# Mutating a nanobody against an Sm domain-containing protein

A phenylalanine on a β-strand, flanked in sequence by an aspartate and an arginine, is the landmark of this site on a eukaryotic Sm domain-containing protein. The binder is a 119-residue nanobody. All structures and binding outcomes here are computed predictions, not assay measurements.

Target sequence: MSTGGAEKPGSGVGGGGGGSVKTPSDFLKSIRGRPVVVKLNSGVDYRGILACLDGYMNIAMEQTEEYVNGQLKNKYGDAFIRGNNVLYISTSKQTLTDGA

Starting nanobody: QVKLQESGGGLVQPGGSLRLSCASSVPVSSIKILGWYRQAPGKQRELVAGIIRSGVTNYADSVKGRFTISRDDAKNTVFLQMNSLTTEDTAVYYCNAFIVEDDDDYDYWGQGTQVTVSS

Co-folded model of the target and the binder:
Amino acid sequence: MSTGGAEKPGSGVGGGGGGSVKTPSDFLKSIRGRPVVVKLNSGVDYRGILACLDGYMNIAMEQTEEYVNGQLKNKYGDAFIRGNNVLYISTSKQTLTDGA
Amino acid sequence: QVKLQESGGGLVQPGGSLRLSCASSVPVSSIKILGWYRQAPGKQRELVAGIIRSGVTNYADSVKGRFTISRDDAKNTVFLQMNSLTTEDTAVYYCNAFIVEDDDDYDYWGQGTQVTVSS
């Protein structure tokens, strides 16, 4: 078991229902309005503010930047990301630490 | 609650055009994500075109350059203009609205409108 929280996909988590496990729906609600990284199946990252996410994983983002291989490629304002292209969503700070 | 009603489907020959409409019982300007989905027999429902509140759009690769999503806030209506239709576009087309109310999120669906592309 990991550190119990809803940290990364597949980890056990605390929060939400008073138990240690947070559902995917609870996690998604908790990150609305916050900085996130959206990783696409293609390997592209979008970093920005999660404005909303629907039940089909379509994502509206604000202040969105596109990264490829850790390098900034584009800056957008608002973006619409198709749910079927999304591999995962995480907090943005985790992806900055390993460079290599 | 929120009601969505599609219209404009029908039978059309390959190369033809149709315009689908989706009337909303709530202001379309208040909807976070609007989309047109389609489902052919035996296939999964797929997002064809979407539009977020700011006006940014997204399209499936198979329809880029041929389909255009738009909305008319004054008419509370979202549209899908479909040009250069092919038989692969045959499906039931559904309007979807994603709405956030307090901490609850809801997807609302219309009843669907059939589009058949056949010679």

Numbering runs sequentially along each chain and follows no antibody scheme. Initially, the nanobody's CDR2 and framework L47 cover the target strand around F80, CDR1 meets target C52, and CDR3 reaches target K29, R32 and Y56. Every mutation is in the binder, and each design is made from and compared with the incumbent, the best design so far.

## Design 1: S54->F/N58->L

S54->F/N58->L scores far below the starting nanobody. In CDR2, binder S54 originally hydrogen-bonds to target D78, while binder N58 bonds to the backbone of target F80. Neither hydrophobic replacement can supply such a bond, and no reliable pose emerges. The pair is dropped.

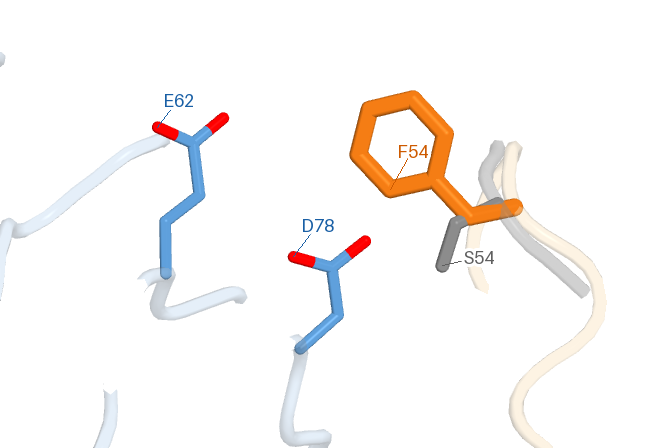
S54->F near target E62 and D78, with the variant overlaid on the earlier pose; in close-ups the old side chain is gray, the new one orange and target residues blue. These views use one predicted model apiece and draw its polar contacts as dashes; the description keeps to bonds found in a majority of the models.

## Design 2: S54->F

S54->F alone is predicted to weaken binding greatly. The complex again cannot be modelled with confidence, so this mutation suffices to do the damage. A bulky ring probably fits poorly where a small hydroxyl met the carboxylate of target D78. Serine stays.

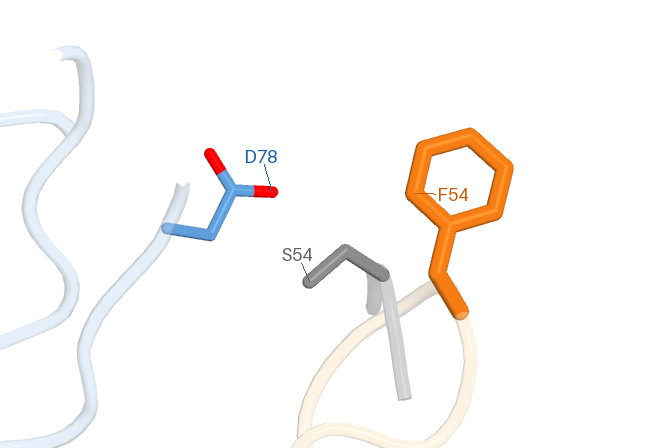
S54->F beside target D78, with the variant overlaid on the earlier pose.

## Design 3: N96->Q/Y106->N

With N96->Q/Y106->N, computed binding goes up, and this design becomes the incumbent. Neither CDR3 position previously held a steady contact. The longer Q96 now grazes target D54 and Y56, N106 still has no lasting partner, and binder N58 gains a hydrogen bond to target R82. Glutamine's reach may help, but the mutations are not tested separately.

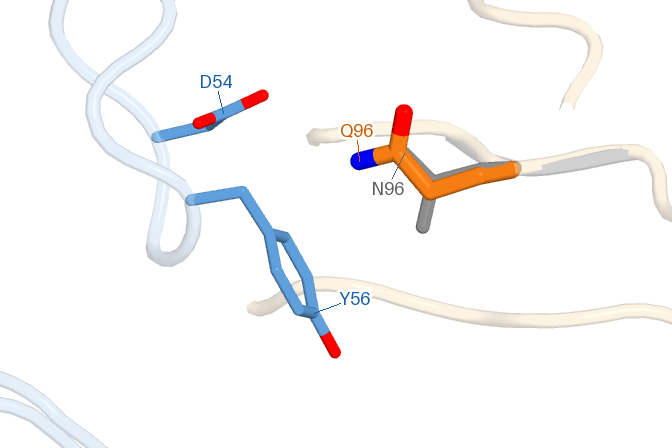
N96->Q near target D54 and Y56, with the earlier binder overlaid on the variant's pose.

## Design 4: K32->R/Y59->W

K32->R/Y59->W scores about level with the incumbent and is not kept. Binder R32 in CDR1 rests against target C52, as lysine did. Target R82 trades its hydrogen bonds to binder L47 and N58 for one to the W59 backbone and a salt bridge with binder D61. Binder Q96 also bonds to target D54, but the gains and losses appear to cancel.

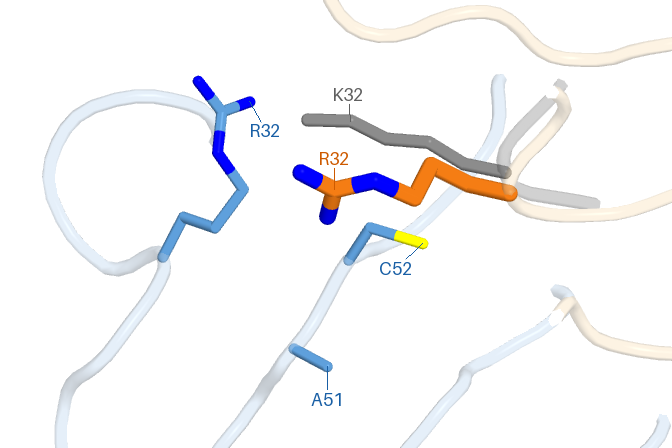
K32->R among target R32, A51 and C52.

## Design 5: S54->T/F98->I

S54->T/F98->I is a much poorer predicted binder and is discarded. Threonine keeps a hydroxyl but adds a branch beside target D78, while isoleucine replaces the CDR3 ring that covered target C52, L53 and D54. Without a dependable pose, the blame cannot be assigned to either.

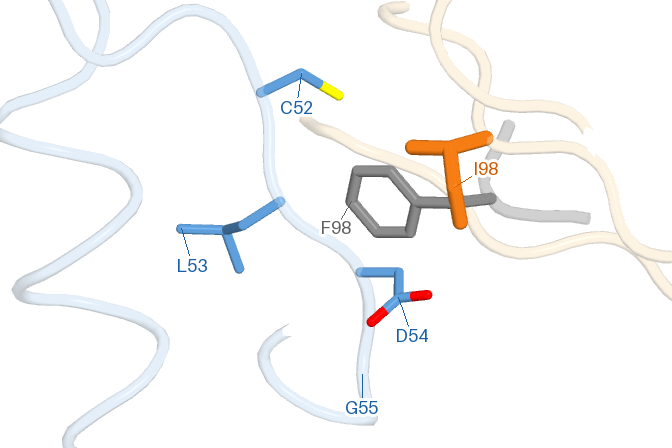
F98->I beside target C52, L53, D54 and G55.

## Design 6: K32->I

K32->I is predicted to be severely damaging, so lysine stays. Isoleucine still touches target C52, but target Y56 loses its contact with binder D107 and its hydrogen bond to binder W109, while gaining contact with binder Y37. A long, flexible, charged side chain may suit position 32 better than a branched hydrophobic one.

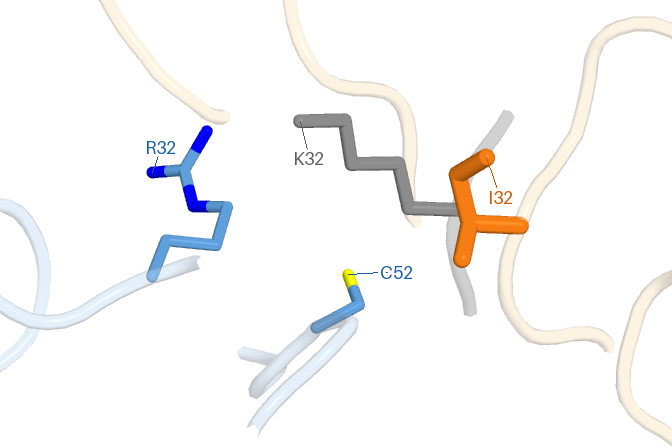
K32->I near target R32 and C52.

## Design 7: I51->F/D105->E

I51->F/D105->E scores above the incumbent and replaces it. In CDR3, E105 preserves the salt bridge to target R32 and also lies against target K29, plausibly because it is one methylene longer. F51 in CDR2 only brushes target F80, as isoleucine did, and binder I33 gains contact with target I59. Either mutation could contribute.

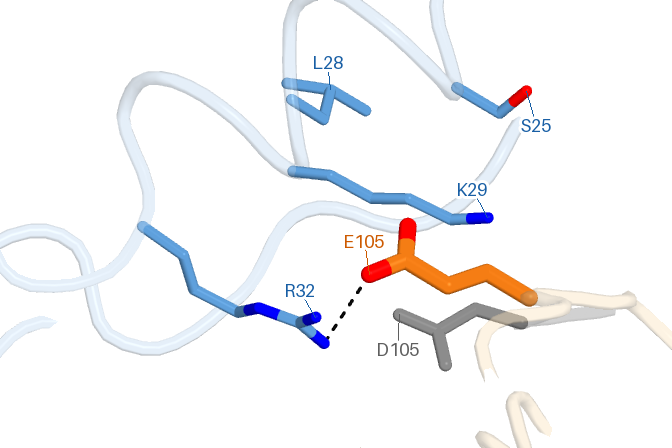
D105->E near target S25, L28, K29 and R32, with the earlier binder overlaid on the variant's pose.

## Design 8: I52->T/V56->I

Computed binding goes down with I52->T/V56->I, and the incumbent stands. Binder T52 still meets target A60 and F80, and binder I56 still meets target D78 and A79. However, the pose moves and binder S54 loses its packing against D78. Added polarity over a hydrophobic patch, or added bulk next door, could be responsible.

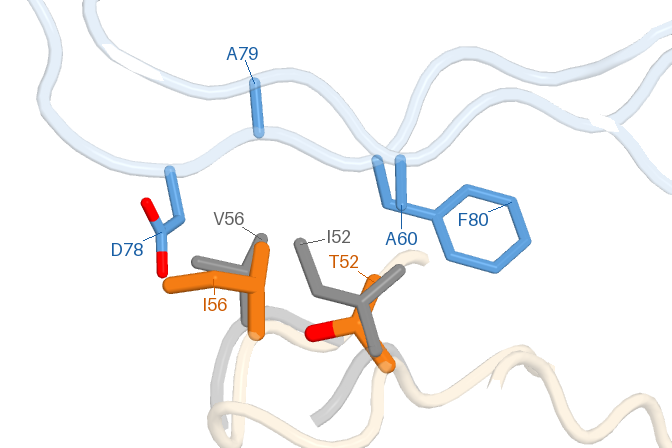
I52->T/V56->I facing target A60, D78, A79 and F80.

## Design 9: V56->L/Y59->T

V56->L/Y59->T falls far below the incumbent in score and is set aside. Binder L56 keeps valine's partners, target D78 and A79, and position 59 remains marginal to target R82. The losses lie elsewhere: framework L47 gives up target F80 and its backbone bond to R82, and binder I33 leaves target I59. The CDR2 changes may disturb how the neighbouring surface sits.

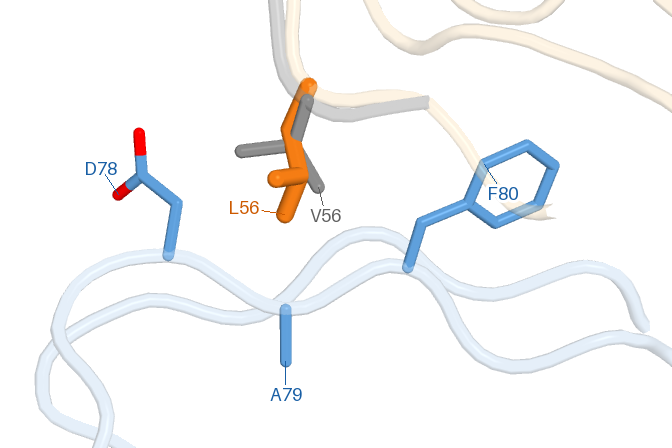
V56->L beside target D78, A79 and F80.

## Design 10: L34->R

L34->R is predicted to weaken binding sharply and is not retained. This CDR1 position hardly reaches target F80 with either side chain, yet target Y56 exchanges contacts as in design 6, and binder I33 loses target I59. Position 34 usually points into a nanobody's core, where a charge could distort the binding surface.

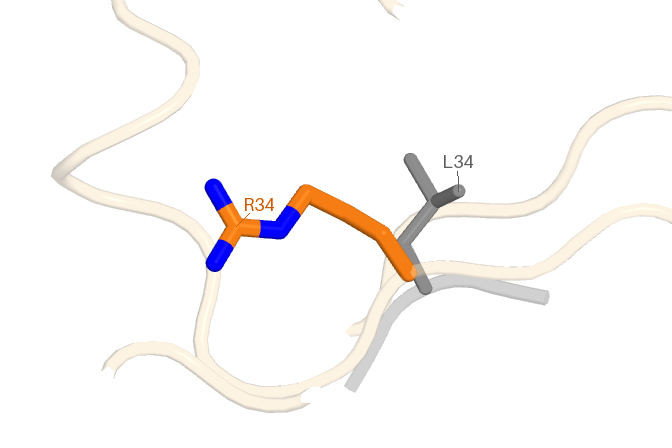
L34->R, with no target residue close enough to be drawn.

## Design 11: K32->R

K32->R, now on its own, is predicted to be advantageous and is carried forward. Arginine lies against target C52 just as lysine did, so the contacts do not explain the gain. Design 4 included this mutation without benefit, but alongside Y59->W and on an earlier incumbent.

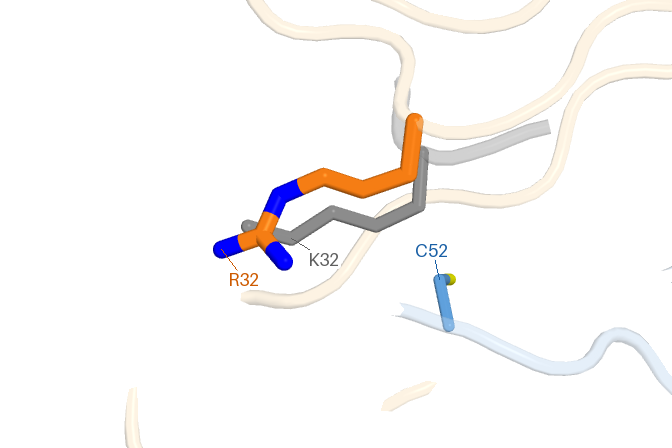
K32->R beside target C52.

## Design 12: I52->L/Y59->W

I52->L/Y59->W is predicted to be tolerated, scoring about the same as the incumbent, which remains in place. Binder L52 maintains hydrophobic contact with target A60 and F80, W59 only skims target R82, and binder I33 picks up A60. Both swaps preserve side-chain character, which may explain their neutrality.

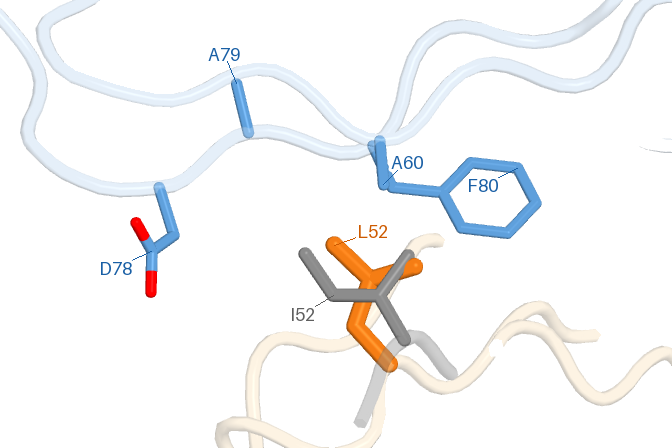
I52->L facing target A60, D78, A79 and F80.

## Design 13: T57->F/N58->M

Computed binding drops steeply with T57->F/N58->M, and neither mutation is kept. Binder M58 still lies against target F80 and R82 but lacks asparagine's hydrogen bonds to the F80 backbone and to R82. F57 loses threonine's faint contact with F80. The missing bonds are the likelier cause, though this is not isolated.

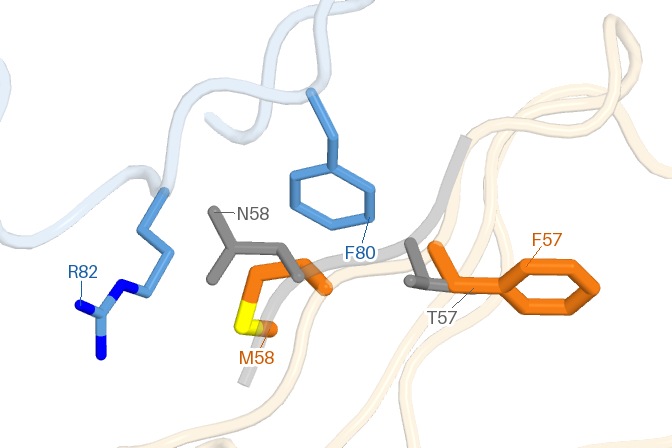
T57->F/N58->M near target F80 and R82.

## Design 14: R32->K/Q96->W

R32->K/Q96->W is a far poorer predicted binder and is dropped. In the incumbent, binder R32 touches target C52 and Q96 sits against target Y56; the variant has no trustworthy pose. Since lysine supported a pose in earlier designs, crowding by tryptophan is the stronger suspect.

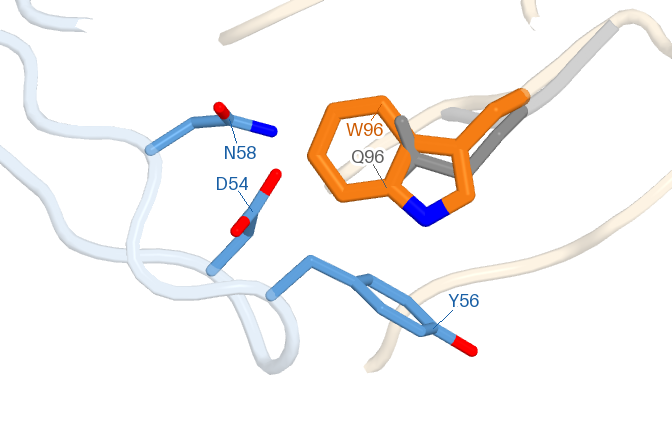
Q96->W near target D54, Y56 and N58, with the variant overlaid on the earlier pose.

## Design 15: R32->K/F98->A

R32->K/F98->A scores below the incumbent and is not adopted. Binder K32 still reaches target C52, but A98 retains only target D54, losing C52 and L53. Binder Q96 and D107 also part from target Y56, and E105 from target K29. Losing the ring probably loosens CDR3, although undoing design 11 may account for some of the decline.

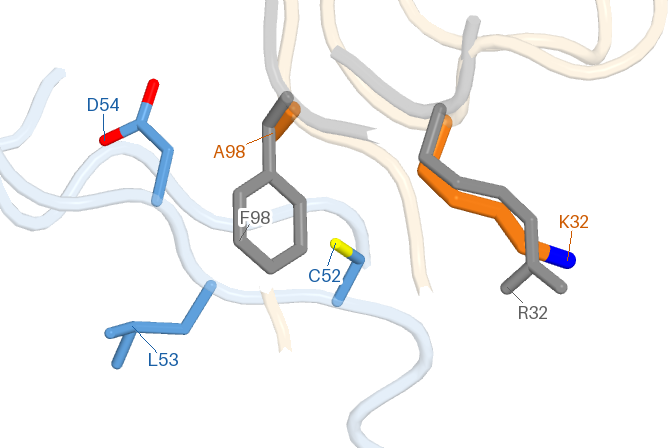
R32->K/F98->A beside target C52, L53 and D54.

## Design 16: I33->S/I52->L

I33->S/I52->L is predicted to be highly damaging, leaving the incumbent unchanged. Binder I33 in CDR1 had spanned target C52, L53, D54, N58 and F80, and the variant cannot be placed with confidence. Because I52->L was tolerated in design 12, suspicion falls on the small, polar serine.

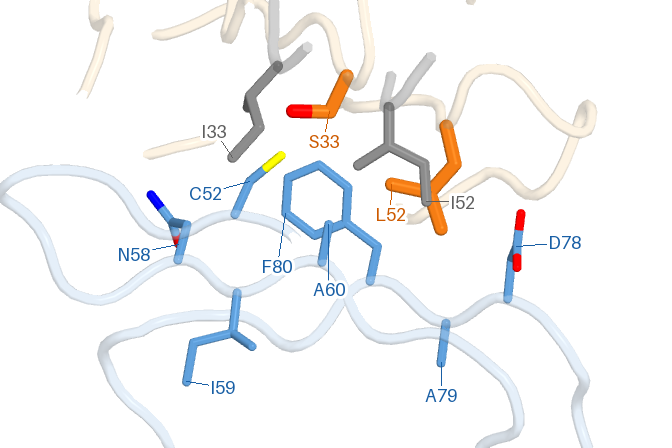
I33->S/I52->L facing target C52, N58, I59, A60, D78, A79 and F80.

## The final design and what the target favors

Design 11 is the best overall, carrying K32->R/I51->F/N96->Q/D105->E/Y106->N. It scores far above the starting nanobody, and its interface is predicted with confidence.

Final sequence: QVKLQESGGGLVQPGGSLRLSCASSVPVSSIRILGWYRQAPGKQRELVAGFIRSGVTNYADSVKGRFTISRDDAKNTVFLQMNSLTTEDTAVYYCQAFIVEDDDENDYWGQGTQVTVSS

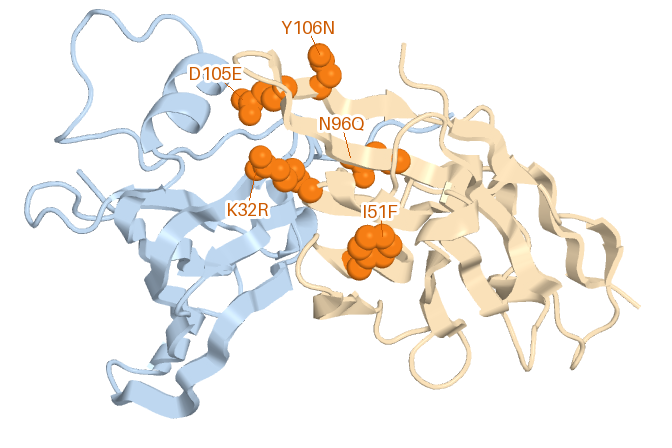
The whole final complex, with the target pale blue, the binder pale orange and side chains that differ from the start as orange spheres.

The predictions favor a hydrophobic centre: binder I33, L47 and isoleucine or leucine at 52 around target F80, with binder F98 over target C52 and L53. Along the target strand, they favor binder S54 bonding to D78, a compact valine at binder 56, and binder N58 bonding to the F80 backbone and R82. Arginine is preferred at binder 32, beside target C52. The best design also sets binder E105 against target K29 and R32, and binder Q96, D107 and W109 around target Y56.

The predictions argue against phenylalanine at binder 54, isoleucine at 32 and arginine at 34. On the weaker evidence of paired mutations, they also discourage shrinking binder 33 or 98, removing the amide at 58, and placing tryptophan at 96.